# Refining a helical minibinder against pyrophosphatase

The starting design was an 86-residue minibinder that laid its second and third helices against a largely helical target, a pyrophosphatase or possibly one domain of it.

Target sequence: MNLANLINKQCSRDPSEVLTEEQAMSLWGEREVARQAAQNMALGVAAVGKLLANVGTEGEVGQETSERLGWFLEEIGGAIFMLVELEQVCTERINRQKERKQGEVPA

Starting design: DPEELAEEFEEELREARKDADDVPDEFLDRLFERFAYVFRDFSEIADDSGNPELIELAIEVFFFFGEVFKRLGRLTKIRKEEEEED

In silico complex, binder last:
């Protein structure tokens, strides 16, 4: 799976499309999984940051480890951004479904 | 315990890969590889230090990224099911 392709598929979907119950449940599930993955990535980065800060008092992080950490943080930052975008697209579509029901209420 | 934690992490990834084994996922594979190198390096530092606070932080890192990989594997599975329905 390419995460960018997943976001692009959701972004290109017709925003006026009426979702079936199965499609809406799948969309809700996708939103929740994306949200949880991004939340755990953020918490994992915080834990890595704590570990890195405390390692500095016990010993030095080698050049090779620093380079690997740099590449890892780059990947994680991009992943968090894309997962948040996916969650937002899913949320927007879910809210549009709710607004259609609210639009049925007399003014 | 870093060694026990690493074994649990490998098992969780093996299970997630079974769930997504017919999907080429360069992103998931790249993310896992980069995490594994970083986690191994810090786990070794924590273990060599003998500092229980560093070991606990390494366990925390493993826990959160374990949850990440489980969710990314599940997300891949959801998308495969939608593609097959068309």
């Amino acid at each position: 799976m390419n995460l960018a392709n997943l976001i692009n598929k959701q972004c290109s979907r017709d925003p006026s499309e009426v979702l079936t119950e199965e499609q809406a449940m799948s969309l809700w599930g996708e939103r929740e999984v994306a949200r949880q993955a991004a939340q755990n990535m953020a918490l994992g980065v915080a834990a890595v940051g704590k570990l890195l800060a405390n390692v500095g008092t016990e010993g030095e992080v080698g050049q090779e480890t620093s380079e690997r950490l740099g590449w890892f943080l780059e990947e994680i930052g991009g992943a968090i951004f894309m997962l948040v975008e996916l969650e937002q697209v899913c949320t927007e579509r879910i809210n549009r479904q709710k607004e259609r029901k609210q639009g049925e209420v007399p003014a | 315990d870093p060694e026990e934690l690493a074994e649990e992490f490998e098992e969780e990834l093996r299970e997630a890969r079974k769930d997504a084994d017919d999907v080429p996922d360069e992103f998931l594979d790249r993310l896992f590889e980069r995490f594994a190198y970083v986690f191994r390096d810090f786990s070794e530092i924590a273990d060599d230090s003998g500092n229980p606070e560093l070991i606990e932080l390494a366990i925390e890192v493993f826990f959160f990224f374990g949850e990440v990989f489980k969710r990314l594997g599940r997300l891949t599975k959801i998308r495969k099911e939608e593609e097959e329905e068309d």

Binder helix 2 ran along the target from T65 to A79, while helix 3 followed it from V55 back to S26. All structures and outcomes here were computed, and none was tested experimentally. Each trial modified the best design so far, called the current lead.

## The helical faces and adjoining loops

In trial 1, F27I, Y37E and L57W reduced predicted target engagement. Binder F27 had rested on target L3, E75 and A79, Y37 on target R68, and L57 on target K50, L51 and N54. The variant could not be placed reliably, so its contacts offered no explanation.

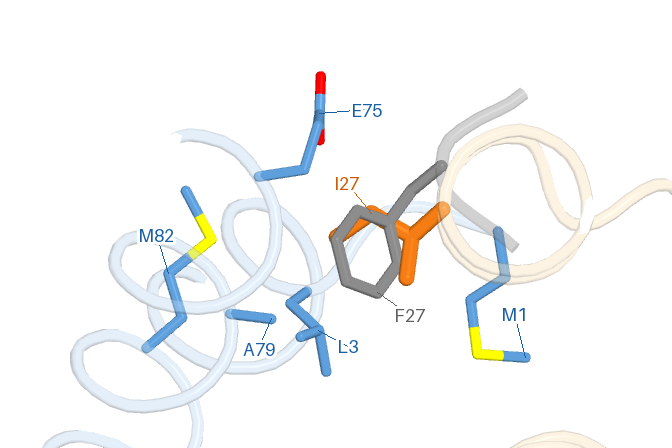
F27I near target L3, E75 and A79, with the old side chain gray, the new one orange and target residues blue. Dashes in these pictures mark polar contacts in a single prediction; the description keeps to bonds found in a majority of the models.

F42H, in trial 2, appeared highly detrimental to predicted binding. This helix 2 phenylalanine had nestled among target L51, L52, V55, T65 and L69. Histidine gave no dependable pose, probably because its smaller, polar ring suited this oily pocket poorly.

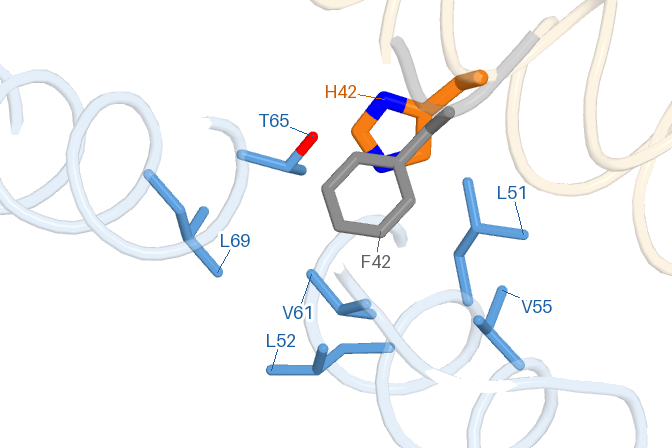
F42H overlaid on the lead's pose, among target L51, L52, V55, T65 and L69.

Trial 3's variant, D25Q with L57V, had far lower predicted affinity than the lead. Binder D25 had hydrogen-bonded from a loop to the backbone of target M1. Valine may have fallen short of target L51, but no clear pose emerged to show it.

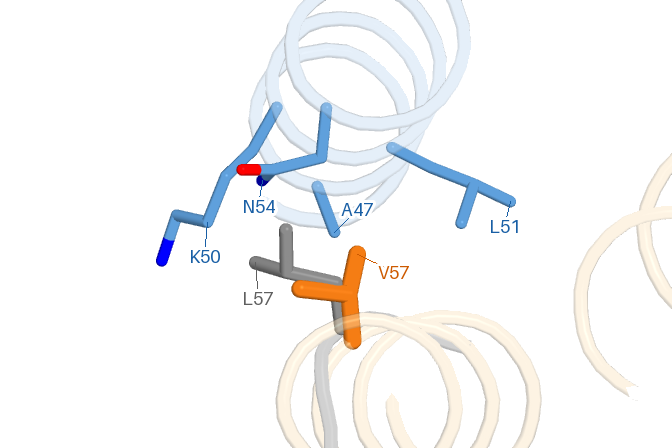
L57V beside target K50, L51 and N54.

In trial 4, N51Q, F65Y and L75P sharply reduced modelled engagement, leaving the pose uncertain. Binder N51 had hydrogen-bonded to target E58, F65 had met target G44, F72 and I76, and L75 had touched target L6, E30, V33 and L86. Proline could have disrupted helix 3, and tyrosine's hydroxyl could have been costly to bury.

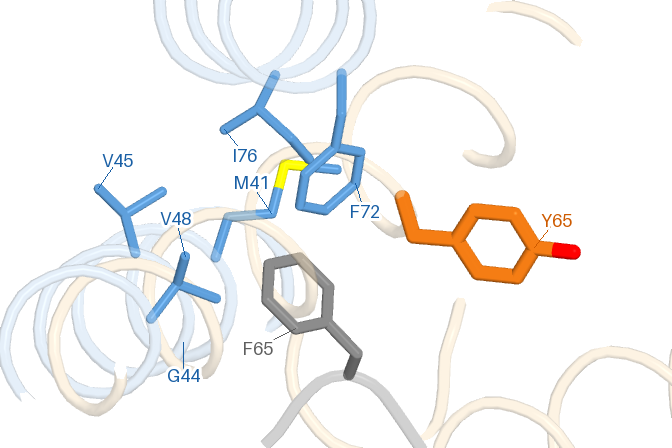
F65Y overlaid on the lead's pose, near target G44, F72 and I76.

R30Y, D41K and L72W, in trial 5, appeared very harmful to predicted binding. Binder R30 and D41 had formed salt bridges with target E75 and R68, respectively, and L72 had touched target L83. Lysine might have repelled that arginine, though no reliable structure resulted.

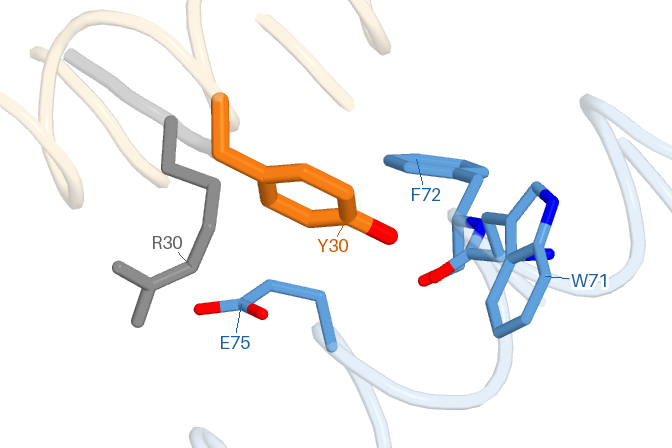
R30Y overlaid on the lead's pose, beside target W71, F72 and E75.

Trial 6's variant, L72Y, L75M and R79A, had much lower computed affinity and no settled pose. Binder R79 had lain against target L6 and K9 and paired with target E30. Alanine's short reach or crowding by tyrosine could have contributed.

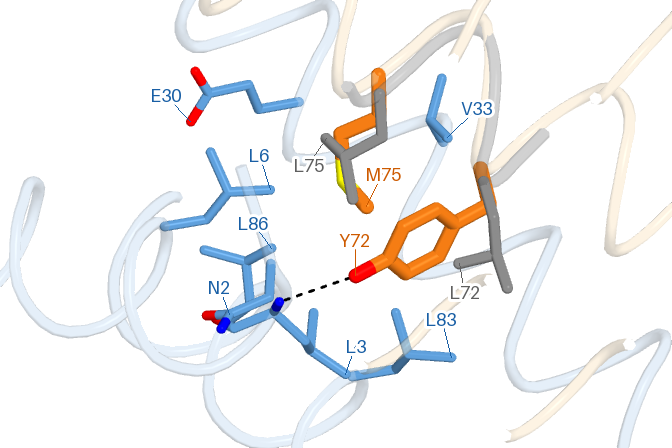
L75M and L72Y near target L6, V33, L83 and L86.

In trial 7, P24K, D41E and L75V greatly reduced predicted engagement. Binder P24 had shared a backbone hydrogen bond with target M1. The replacements freed a constrained loop position, lengthened the acid facing target R68 and shortened a helix 3 side chain. Without a trustworthy pose, the cause stayed open.

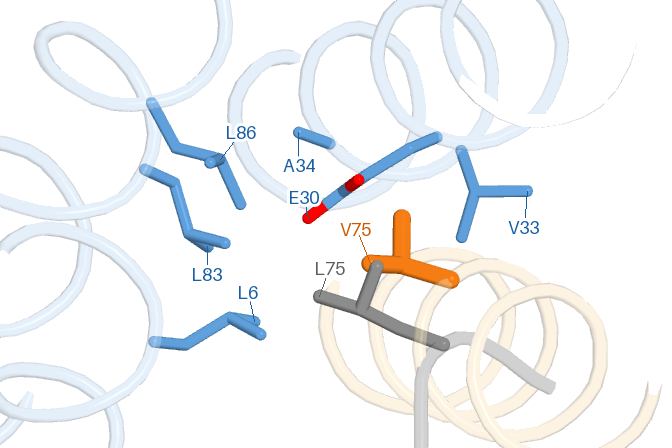
L75V overlaid on the lead's pose, near target L6, E30, V33 and L86.

## Around target F72 and E75

L31I, in trial 8, appeared detrimental to modelled binding. Both side chains touched target E75 and I76, so local contacts did not explain it. Farther away, binder L75 lost target V33 and binder I78 gained target E30. Isoleucine, which branches beside the backbone, may have suited helix 2 less well.

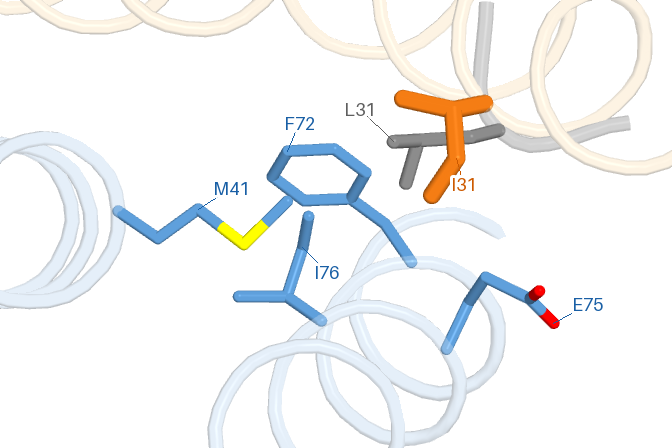
L31I beside target F72, E75 and I76.

Trial 9's variant, R34I, L72V and E82N, had lower predicted affinity. Binder R34 had lain on target W71 and F72, bonding to the W71 backbone and pairing with target E75. Binder E82 had hydrogen-bonded to target S26. The pose was unresolved, and shortening binder L72 could equally have been responsible.

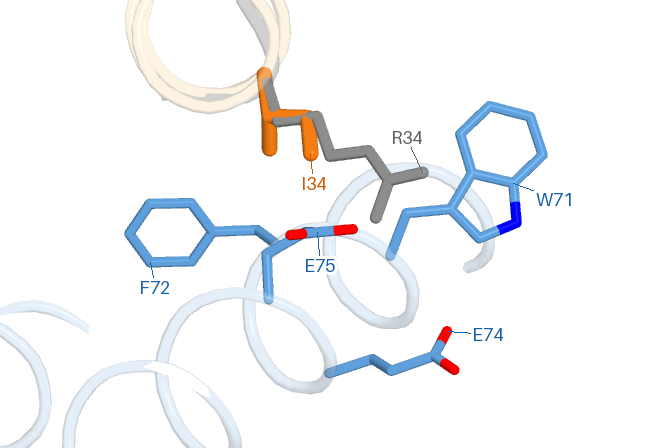
R34I beside target W71, F72 and E75.

## Along helix 3

In trial 10, E53K, V61I and E85D improved predicted engagement, and this variant replaced the starting design as the current lead. Binder I61 kept valine's contacts with target A47 and V48 and also reached target L51. Binder K53 newly touched target N54, while D85 sat near the like-charged target E22. Fuller hydrophobic packing was a plausible cause, although no replacement was tested alone.

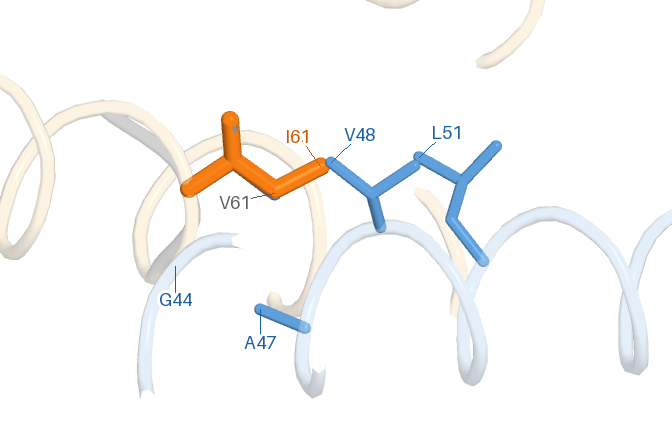
V61I against target A47, V48 and L51.

F42Q, F64I and R71E, in trial 11, appeared severely detrimental to computed binding, with no credible pose. Binder F64 had covered target L43 and G44, and R71 had lain along target V33, Q36 and A37. As in trial 2, a polar residue at binder position 42 was a likely contributor.

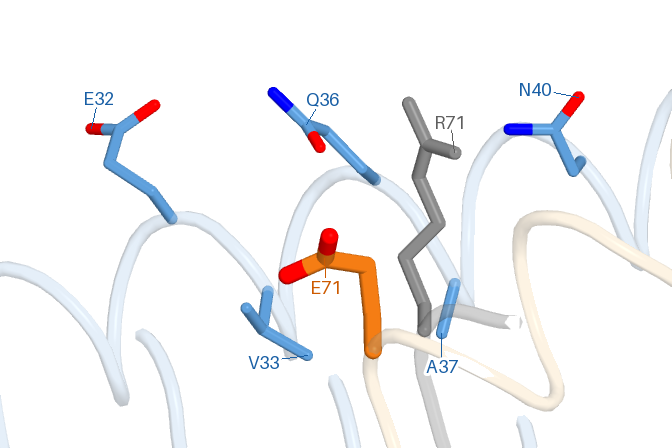
R71E overlaid on the lead's pose, near target V33, Q36 and A37.

Trial 12's variant, T76R with I78H, had lower modelled affinity. Binder position 76 still only grazed target M1. Binder H78 hydrogen-bonded to target S26, which isoleucine had merely brushed, while binder R71 lost target V33 and binder L72 gained target A37. These mixed changes did not clearly explain the decline.

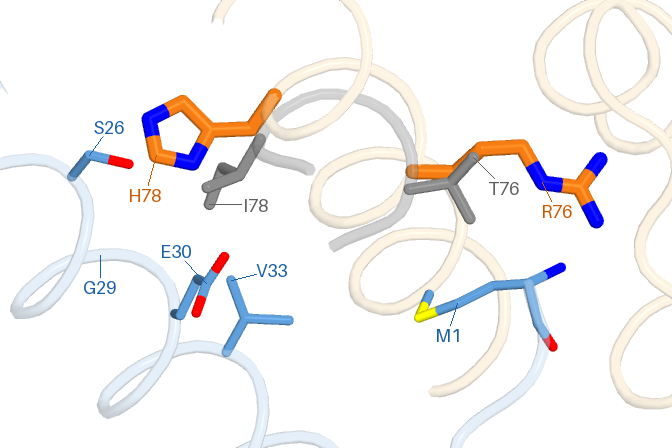
I78H and T76R with target M1, S26 and E30.

In trial 13, F27K, R34W and F65K strongly reduced predicted engagement, and the binder found no consistent placement. Both phenylalanines had faced largely nonpolar surfaces, including target L3 and I76, where burying lysine's charge would probably be expensive. Tryptophan's share was unknown.

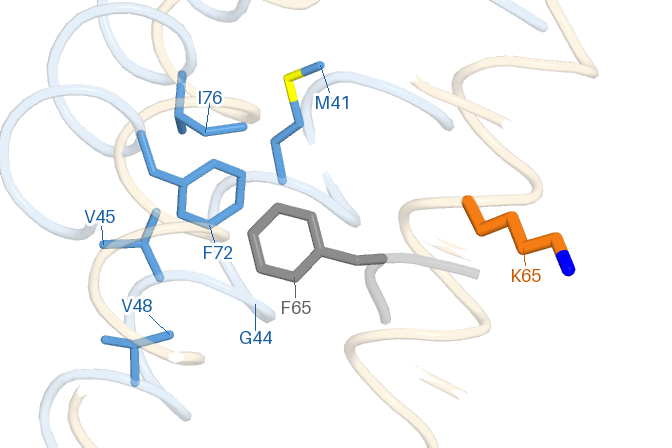
F65K overlaid on the lead's pose, near target G44, F72 and I76.

R71N, in trial 14, appeared beneficial to predicted binding and was carried forward. Arginine had touched target V33 and hydrogen-bonded to target Q36. Asparagine stayed against target Q36 and A37 but bonded instead to target N40 and the A37 backbone. Its short amide apparently matched these nearby partners better.

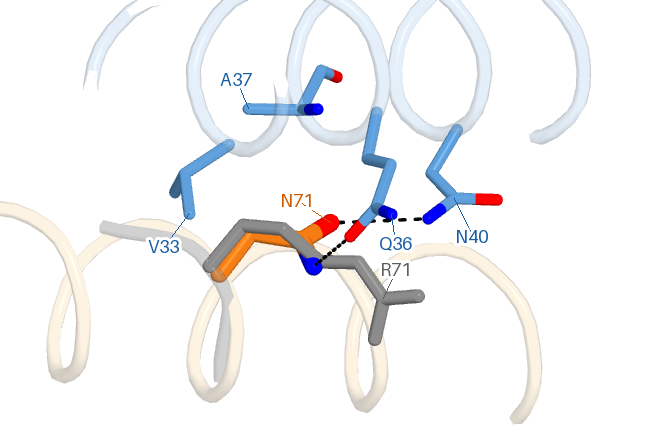
R71N beside target Q36, A37 and N40.

## The end of helix 3 and the edge of helix 2

Trial 15's variant, T76V with R79L, had higher predicted affinity and became the current lead. Binder V76 gained contact with target L3. Binder L79 touched target L6, I7 and E30, and removed a positive charge near target K9. Binder D25 also engaged target N2 and L3, though binder N71 lost its bond to the target A37 backbone. Together, the nonpolar pair seemed to suit the target's hydrophobic amino-terminal helix.

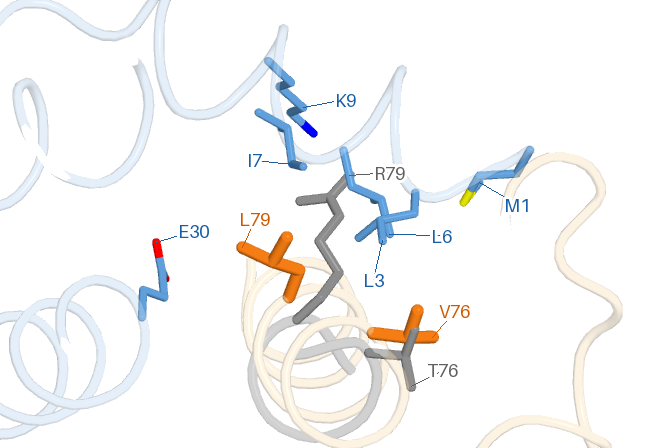
R79L and T76V near target L3, L6, I7 and K9.

In trial 16, D41Q and L75D greatly reduced computed engagement, leaving no reliable pose. Glutamine could not keep the salt bridge to target R68. Aspartate introduced a charge where leucine had met target L3, L86 and the acidic E30. Either could have mattered.

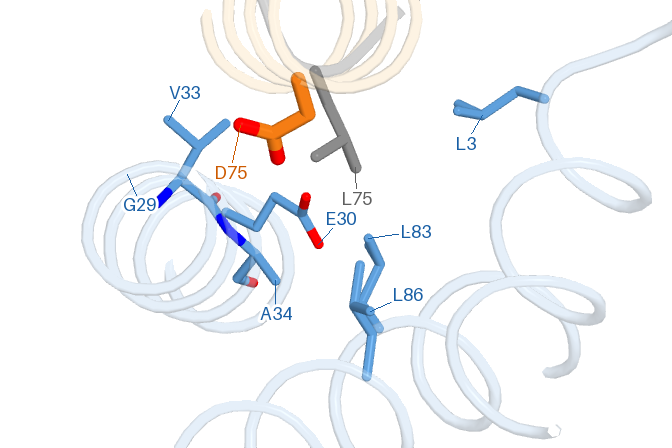
L75D overlaid on the lead's pose, near target L3, E30 and L86.

R30N, R34M and I78M, in trial 17, appeared inconsequential for predicted binding and were not kept. The arginines' salt bridges to target E74 and E75 vanished, but binder M34 still lay on target W71 and F72, and M78 touched target G29 as well as E30. The bridges were perhaps dispensable, or offset by new contacts such as a hydrogen bond from binder K53 to target N54.

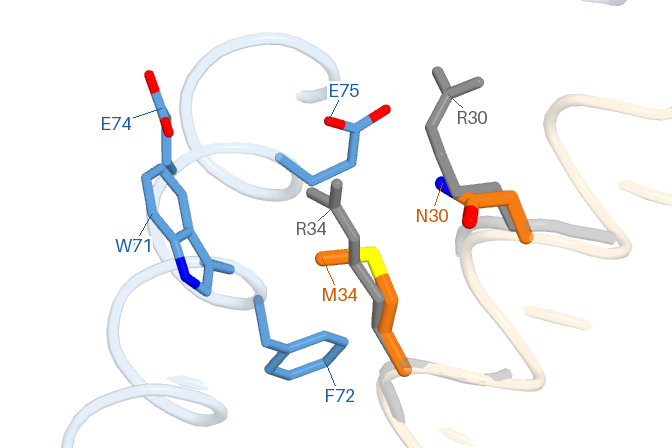
R34M and R30N beside target W71, F72, E74 and E75.

## The whole interface

The best design came from trial 15. It carried E53K, V61I, R71N, T76V, R79L and E85D, and was predicted to bind far better than the start, with a confidently modelled interface.

Final design: DPEELAEEFEEELREARKDADDVPDEFLDRLFERFAYVFRDFSEIADDSGNPKLIELAIEIFFFFGEVFKNLGRLVKILKEEEEDD

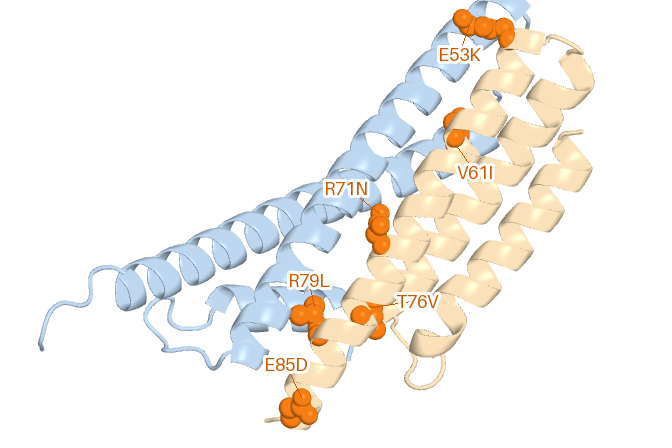
The final complex, with the target pale blue, the binder pale orange and side chains differing from the start as orange spheres.

The predictions favored a hydrophobic face spanning both binder helices: F42 in the pocket around target L52 and L69, leucine over isoleucine at position 31, and I61 against target V48 and L51. Along helix 3, they favored a short amide at 71 near target N40, and nonpolar residues at 76 and 79 against target L3, L6 and I7. Only binder positions 31, 42 and 71 were tested singly.

Grouped replacements supported, less firmly, keeping the binder's aromatic F27 and F65, its leucines at 57, 72 and 75, and D41 opposite target R68. The salt bridges from binder positions 30 and 34 seemed negotiable. The predictions disfavored polar residues at binder position 42, and variants that put charge at 27, 65 or 75 or proline within helix 3.